# A nanobody against a putative DNA-binding domain-containing protein from Ferrimonas

The starting design is a 112-residue nanobody that rests its three binding loops (CDR1, CDR2 and CDR3) and part of its framework against the target, a putative DNA-binding domain-containing protein from Ferrimonas. All structures and binding effects here are computed, and none has been tested by experiment.

Target sequence: MDPLKAFDQRGESAFAQQGEALQQALAIYQQNRQGVTQRAVELTYPLSQTLLGPEHFGPMARAFCHQVEVPRDLNKIGETLLPWLLSQPSGLALCQDFPFLPTLLRYEWAFHRAYYAPNAYPLSLADCDAWLQSPQGQPPWRCHPSLSLLTSRYPLMEIVQCLKALQRGETAELVIDRQPRQTWAIWPSLDAVEQALVTHEQRQLLNWLRRPNPQSLTPALFAPMPELLARGWLAARDN

Starting design: EVQLVESGGGLVQAGGSLRLSCVASGIDFSFYDMAWYRQPPGNERDWVATIVNVFIHYADSVKGRFTVSRDNAKNTLYLQMNSLEPEDTATYYCWDSEDGIWGQGTLVTVSS

This is the structural model for those sequences.
């Protein structure tokens, strides 16, 4: 019998006669679960943890874990950290102190998703040729579900490399200036998580694939198809 | 330059509805995280709702009454507010995570 369920029945605890010992055991059990879930968040966001330090990141992760519904797959616990942070006055204050923090959190989540992505067969040009020769309606393929796109005015890779250097115990300066917006793709390859800048033409095609619009369907739209296929950014659409 | 412009506010009777719009210019709206906040008169700015990827989260005080949506083709974020109460009276702001900027706000007044 689940002790927590027995506690909820009939408005009175079935364990009232053993109340203090049971309360202590439940408290220890709950502390252990909280430590595991907090550790899962810390492992998802190692660069953000390095940026903020343990004195800020630890309490933030703990508060998050107390307020969020814990998923069955703890690899997914971090998915809602950023939206939760934005709901908190202290989280909004952190984003004012570190304007690139949302970008970094989005990057680390994208990396985590790609790292744990299931294997998938690559889509080939031959799989696409029939539709491309006479494009109508929705293509039988889509953006790969493990592909993440991230647009930012902050120098994402410089930030990431600086924080990785700090994790290695190296001296590094983090000087962040705004720049023209860039879009990054983050996706799994066979051996690694990959990232690359997305060109304007690639972004236009990827946006169209997410919500196909016949009025914007032109042959030039598909010019970047060979590179999208070579990088594994496309997958078959389910029947 | 990025701008966020809220509209659709006004005076409404308790129990009524309004739809707020936040039009973004100077950004590609498709990949941005957005939020709605509100500032009641004489009080601090409160979180209302956030849209990040496919996740939409609401403050408990508005859950079930307010709905967030976006139209990426129009670069517009919407806040549909139903069953309005006098405590919903506030200036409503949209916020964009990429630039960390606020719109100028749109005032909603709910009368008894």
């Amino acid at each position: 019998m689940d002790p927590l369920k027995a506690f909820d029945q009939r408005g009175e605890s079935a364990f009232a006669q053993q109340g203090e010992a049971l309360q202590q055991a439940l408290a220890i059990y709950q502390q252990n679960r909280q430590g595991v879930t907090q550790r899962a968040v810390e492992l998802t966001y190692p660069l953000s943890q390095t940026l903020l330090g343990p004195e800020h990141f630890g309490p933030m992760a703990r508060a998050f874990c107390h307020q969020v519904e814990v998923p069955r797959d703890l690899n997914k616990i971090g998915e809602t950290l950023l939206p939760w942070l934005l709901s908190q006055p202290s989280g909004l204050a952190l984003c004012q102190d570190f304007p690139f923090l949302p970008t970094l959190l989005r990057y680390e989540w994208a990396f985590h998703r790609a790292y744990y992505a299931p294997n998938a067969y690559p889509l080939s040009l031959a799989d696409c040729d029939a539709w491309l020769q006479s494009p109508q309606g929705q293509p039988p393929w889509r953006c790969h579900p493990s592909l993440s796109l991230l647009t930012s005015r902050y120098p994402l890779m410089e930030i990431v490399q600086c924080l990785k250097a700090l994790q290695r115990g190296e001296t590094a300066e983090l000087v962040i200036d705004r720049q023209p917006r860039q879009t990054w793709a983050i996706w799994p390859s066979l051996d690694a998580v990959e990232q690359a800048l997305v060109t304007h033409e690639q972004r236009q095609l990827l946006n169209w694939l997410r919500r196909p619009n016949p009025q914007s369907l032109t042959p030039a739209l598909f010019a970047p198809m060979p590179e999208l296929l070579a990088r594994g950014w496309l997958a078959a659409r389910d029947n | 330059e990025v701008q966020l412009v809220e509209s659709g506010g006004g005076l409404v009777q308790a129990g009524g509805s309004l739809r707020l719009s936040c039009v973004a210019s100077g950004i590609d709206f498709s990949f941005y995280d957005m939020a709605w906040y509100r500032q009641p008169p004489g009080n601090e700015r409160d979180w209302v709702a956030t849209i990040v990827n496919v996740f939409i989260h609401y403050a408990d005080s508005v859950k079930g009454r307010f709905t967030v949506s976006r139209d990426n083709a129009k670069n517009t974020l919407y806040l549909q507010m139903n069953s309005l109460e006098p405590e919903d009276t506030a200036t409503y702001y949209c916020w964009d995570s990429e630039d960390g900027i606020w719109g100028q706000g749109t005032l909603v007044t709910v009368s008894s």

Residues are numbered sequentially along each chain, without an antibody scheme. CDR1 and CDR3 meet a surface rich in target arginines, including Arg106, Arg153, Arg178, Arg181 and Arg203. CDR2 lies over the helix carrying target Pro83, while binder Tyr37, Trp47, Trp95 and Trp102 gather around target Leu86, Ser87 and Leu92.

Each variant is compared with the baseline, meaning the best design so far. Substitutions are always in the binder.

## The CDR1 and CDR3 contacts

Problem: Binder Phe31 rests against target Leu149, Arg203 and Asn207. Does leucine in place of Phe31 leave predicted affinity intact?

Solution: Yes, predicted affinity is about the same, and the baseline stays. Leu31 keeps target Arg203 and trades the other partners for target Thr151. A smaller hydrophobic side chain apparently serves as well as the ring.

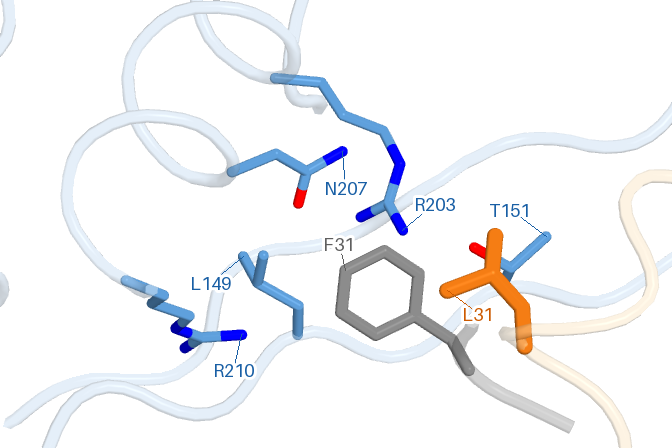
Leucine (orange) in place of Phe31 (gray), with target Leu149, Thr151, Arg203 and Asn207 in blue. Here and below, any dashes link polar atoms that lie close in one sampled model; the description keeps to bonds found in a majority of the models.

Problem: Binder Asp99 forms salt bridges with target Arg153, Arg178 and Arg181, plus a backbone hydrogen bond with Arg178. Would lysine in place of Asp99 disrupt modeled binding?

Solution: Yes, modeled binding weakens, so Asp99 stays. Lys99 cannot be placed reliably. The likely cause is that a positive side chain is repelled by the arginines that attract aspartate.

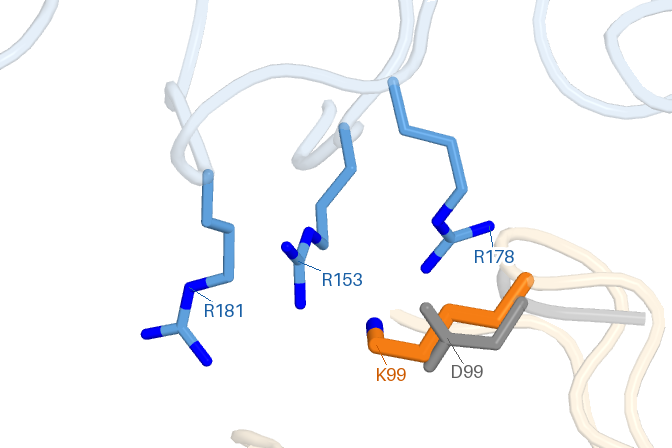
Lysine in place of Asp99, with target Arg153, Arg178 and Arg181.

## CDR2 and the target helix

Problem: Binder Phe55 lies against target Glu79. Does valine in place of Phe55 give better predicted affinity than the baseline has?

Solution: Yes, predicted affinity is better, and Val55 joins the baseline. Valine only grazes target Glu79, but binder Asp28 gains a backbone hydrogen bond with target Arg203, and binder Asp33 settles against target Arg106. Removing a bulky ring beside a charged residue may let the nanobody seat better elsewhere.

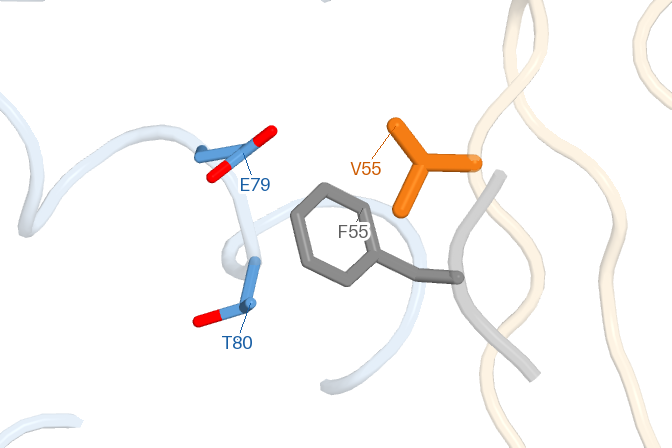
Valine in place of Phe55, with target Glu79 and Thr80.

Problem: Binder Val52 sits on target Pro83. Is the effect of glutamine in place of Val52 on computed affinity positive, negative or null?

Solution: The computed effect is negative, and Val52 stays. Gln52 still touches target Pro83. Farther away, binder Val2 gains packing against target Arg181 while binder Tyr32 loses it, and binder Asp99 loses its salt bridge with target Arg178. The longer, polar side chain may shift the whole binder.

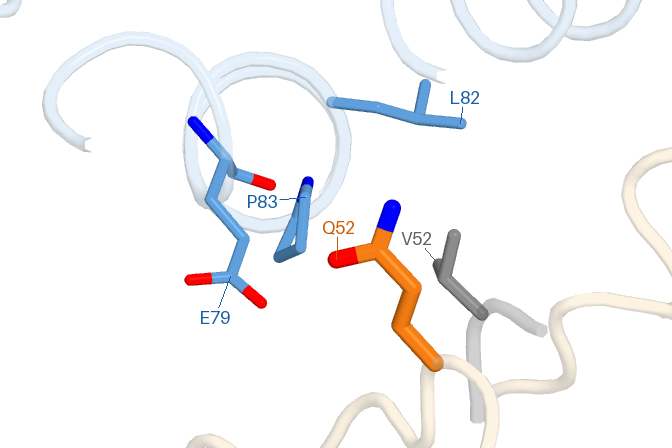
Glutamine in place of Val52, with target Glu79, Leu82 and Pro83.

## Around target Arg106 and Arg181

Problem: Binder Tyr32 contacts target Thr151 and Arg181 and hydrogen-bonds to the latter. Would tryptophan in place of Tyr32 make predicted binding any different from the baseline's?

Solution: No, predicted binding is essentially unchanged, and the baseline stays. Trp32 leans on target Arg181 without the hydrogen bond or the Thr151 contact. Hydrogen bonds also disappear between binder Asp28 and target Arg203, and between binder Glu98 and target Thr103 and Ser152. The contacts do not explain why these losses cost so little.

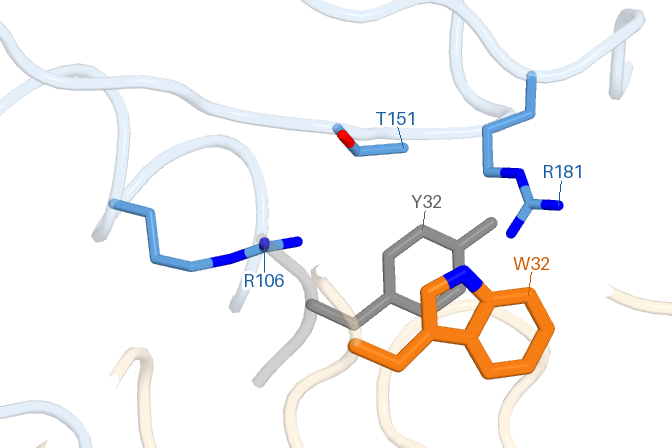
Tryptophan in place of Tyr32, with target Arg106, Thr151 and Arg181.

Problem: Binder Glu98 forms a salt bridge with target Arg106, hydrogen-bonds to target Thr103 and Ser152, and rests against that serine. Does arginine in place of Glu98 reduce the binder's predicted hold?

Solution: Yes, the predicted hold is greatly reduced, so Glu98 stays. The model gives no trustworthy position for Arg98. Reversing the charge probably turns attraction to target Arg106 into repulsion and breaks up the surrounding hydrogen bonds.

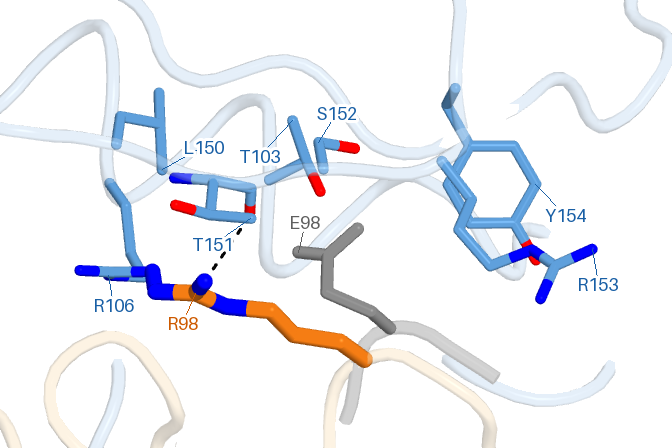
Arginine in place of Glu98, with target Thr103, Arg106, Ser152 and Arg153.

## The polar side chains of CDR2

Problem: Binder Asn53 hydrogen-bonds to target Arg210. Does isoleucine in place of Asn53 leave computed affinity intact?

Solution: No, computed affinity drops sharply, and Asn53 stays. Where Ile53 would sit is uncertain. Its side chain cannot accept a hydrogen bond, so it plausibly leaves the target arginine without a polar partner.

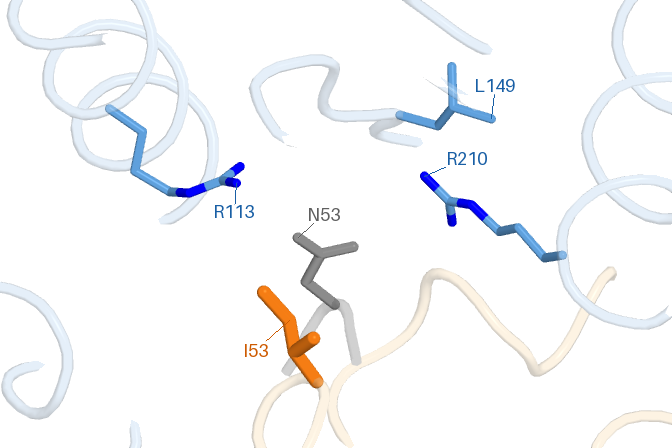
Isoleucine in place of Asn53, with target Arg113, Leu149 and Arg210.

Problem: Binder His57 lies against target Thr80 and Pro83. Would asparagine in place of His57 disrupt predicted binding?

Solution: Yes, predicted binding suffers, and His57 stays. No dependable contacts can be assigned to Asn57. A small amide may cover this part of the helix less well than histidine's flat ring.

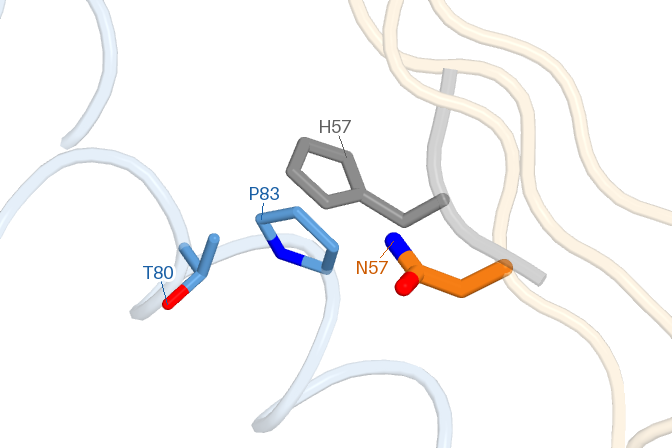
Asparagine in place of His57, with target Thr80 and Pro83.

## Along CDR1

Problem: Binder Ser30 only brushes target Arg203 and Asn207. Does proline in place of Ser30 give better modeled affinity than the baseline has?

Solution: No, modeled affinity is poorer, and Ser30 stays. Pro30 presses against target Asn207, but binder Tyr32 loses target Thr151, and binder Glu98 loses its hydrogen bonds to target Thr103 and Ser152. Proline restricts the backbone and may hold the loop in a less suitable shape.

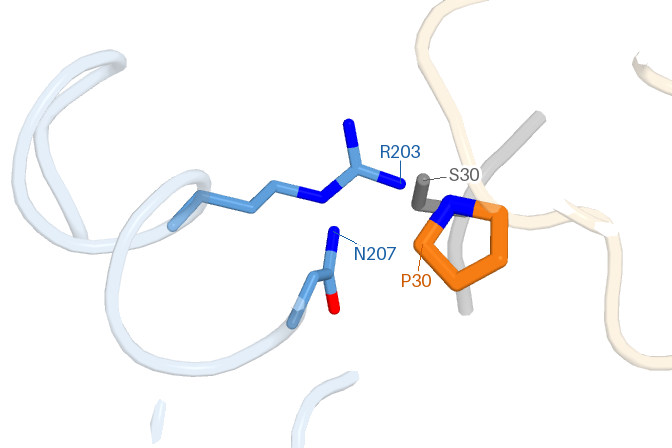
Proline in place of Ser30, with target Arg203 and Asn207.

Problem: In the baseline, binder Tyr32 still touches target Thr151 and Arg181, with a hydrogen bond to the arginine. Is the predicted effect of aspartate in place of Tyr32 on affinity positive, negative or null?

Solution: The predicted effect is strongly positive, and Asp32 joins the baseline. It forms a salt bridge with target Arg181. Binder Val52, Asn72 and Glu98 gain packing against target Leu82, Asn207 and Arg181, respectively, while binder His57 loses target Thr80. Since tryptophan here makes little difference, a complementary charge seems more valuable than aromatic bulk.

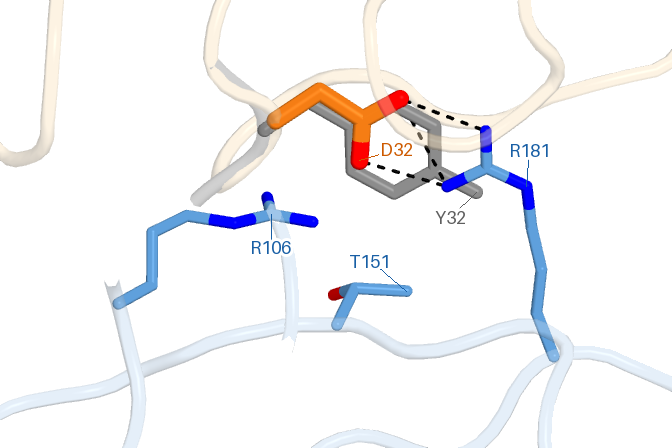
Aspartate in place of Tyr32, with target Arg106, Thr151 and Arg181.

Problem: Binder Asp33 sits against target Arg106 and forms a salt bridge with it. Would threonine in place of Asp33 make modeled binding differ from the baseline's?

Solution: Yes, modeled binding is stronger, and Thr33 joins the baseline. It makes only glancing contact with target Leu82, Leu86 and Arg106. Binder Val52 loses target Leu82, and binder Glu98 loses its hydrogen bond to target Thr103 and its packing against target Ser152. These contacts do not explain the gain, though threonine may be easier than a charge to shield from water beside the leucines.

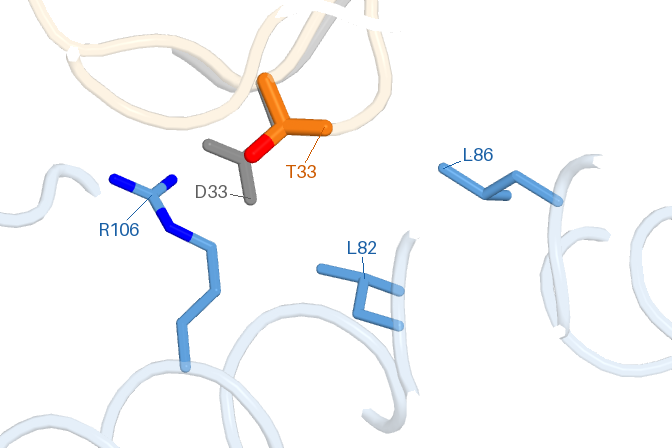
Threonine in place of Asp33, with target Leu82, Leu86 and Arg106.

Problem: Binder Thr33 just reaches target Leu82, Leu86 and Arg106. Does asparagine in place of Thr33 reduce the expected hold on the target?

Solution: Yes, the expected hold is reduced, and Thr33 stays. Asn33 rests on target Arg106, while binder Asp28 loses a backbone hydrogen bond with target Arg181. Aspartate and asparagine share a shape and both trail threonine, suggesting that its compact, partly nonpolar side chain fits better.

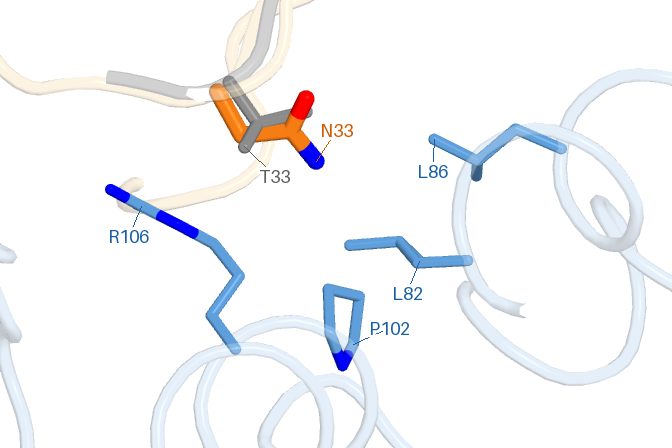
Asparagine in place of Thr33, with target Leu82, Leu86, Pro102 and Arg106.

Problem: Binder Ser30 now hydrogen-bonds to target Asn207 and has a backbone hydrogen bond with target Arg210. Does glutamate in place of Ser30 leave predicted affinity intact?

Solution: Yes, predicted affinity is about equal, and the baseline stays. Glu30 exchanges those bonds for a salt bridge with target Arg203 and packing against target Asn207, while binder Asp28 loses its packing against Arg203. The gains and losses probably cancel.

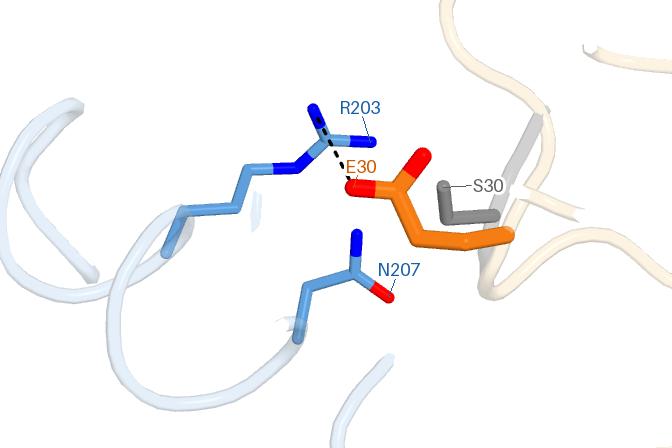
Glutamate in place of Ser30, with target Arg203 and Asn207.

Problem: Binder Phe31 now touches target Leu149, Arg203, Asn207 and Arg210 and has a backbone hydrogen bond with target Arg106. Would leucine in place of Phe31 disrupt computed binding in this setting?

Solution: No, computed binding looks undisturbed, and the baseline stays. Leu31 keeps the backbone bond and the contacts with target Leu149 and Arg203. Binder Ser30 gains a hydrogen bond to target Arg203, while binder Asn72 lets go of target Asn207. Again the ring seems dispensable.

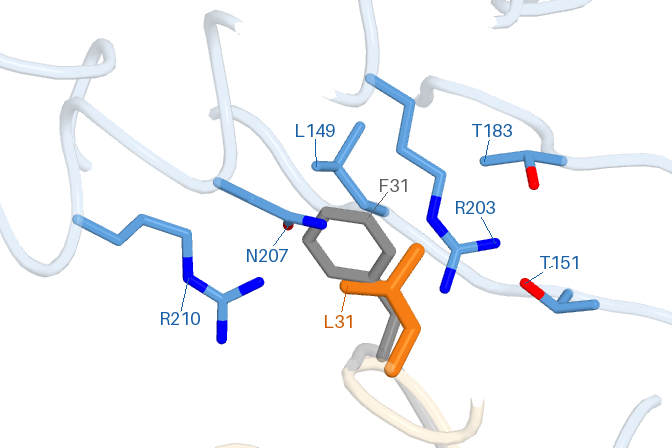
Leucine in place of Phe31, with target Leu149, Arg203, Asn207 and Arg210.

## Beside target Pro83

Problem: Binder Thr50 rests on target Pro83. Does serine in place of Thr50 give better predicted affinity than the baseline has?

Solution: No, predicted affinity is about equal, and Thr50 stays. Ser50 loses target Pro83 and only skims target Leu86, which suggests that threonine's extra methyl group contributes little.

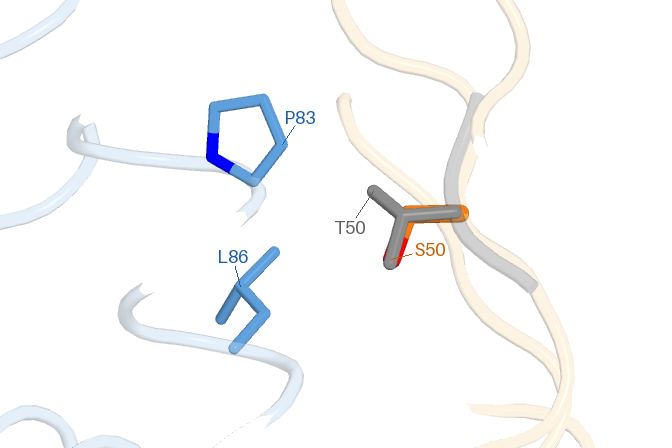
Serine in place of Thr50, with target Pro83 and Leu86.

## The whole interface

The best design has aspartate in place of Tyr32, threonine in place of Asp33 and valine in place of Phe55. It is predicted to bind far better than the starting design, and its interface is modeled with confidence.

Final design: EVQLVESGGGLVQAGGSLRLSCVASGIDFSFDTMAWYRQPPGNERDWVATIVNVVIHYADSVKGRFTVSRDNAKNTLYLQMNSLEPEDTATYYCWDSEDGIWGQGTLVTVSS

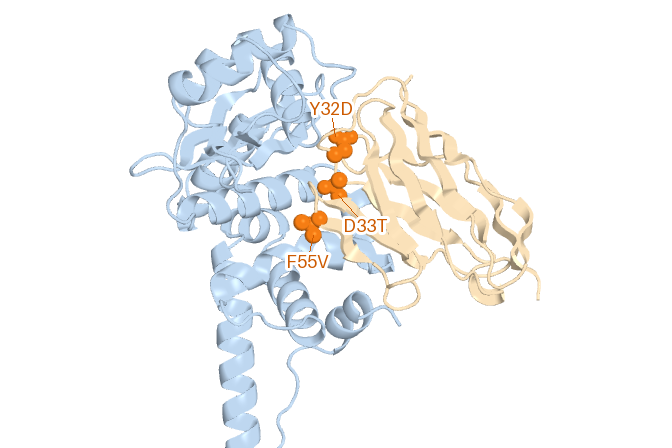
The final complex, with the target pale blue, the binder pale orange and the side chains that differ from the start as orange spheres.

The predictions favor acidic side chains facing the target's arginines. Binder Asp32 pairs with target Arg181, binder Glu98 with target Arg106, and binder Asp99 with target Arg153, Arg178 and Arg181. Binder Asp28 and Asp96 add salt bridges, and binder Tyr37, Trp47, Trp95 and Trp102 cover target Leu86 and Leu92, although no variant tests these binder positions.

Elsewhere in the binder, the predictions favor a hydrogen-bonding asparagine at 53, a histidine ring at 57, and compact side chains near the target helix: threonine at 33 and valine at 52 and 55. Position 31 accepts phenylalanine or leucine, and position 50 threonine or serine. A nearby arginine does not always call for an acid, since glutamate at 30 brings no gain and aspartate at 33 trails threonine.

The predictions argue against positive charge at 98 or 99, hydrophobic isoleucine at 53, proline at 30, and amide side chains at 33, 52 or 57.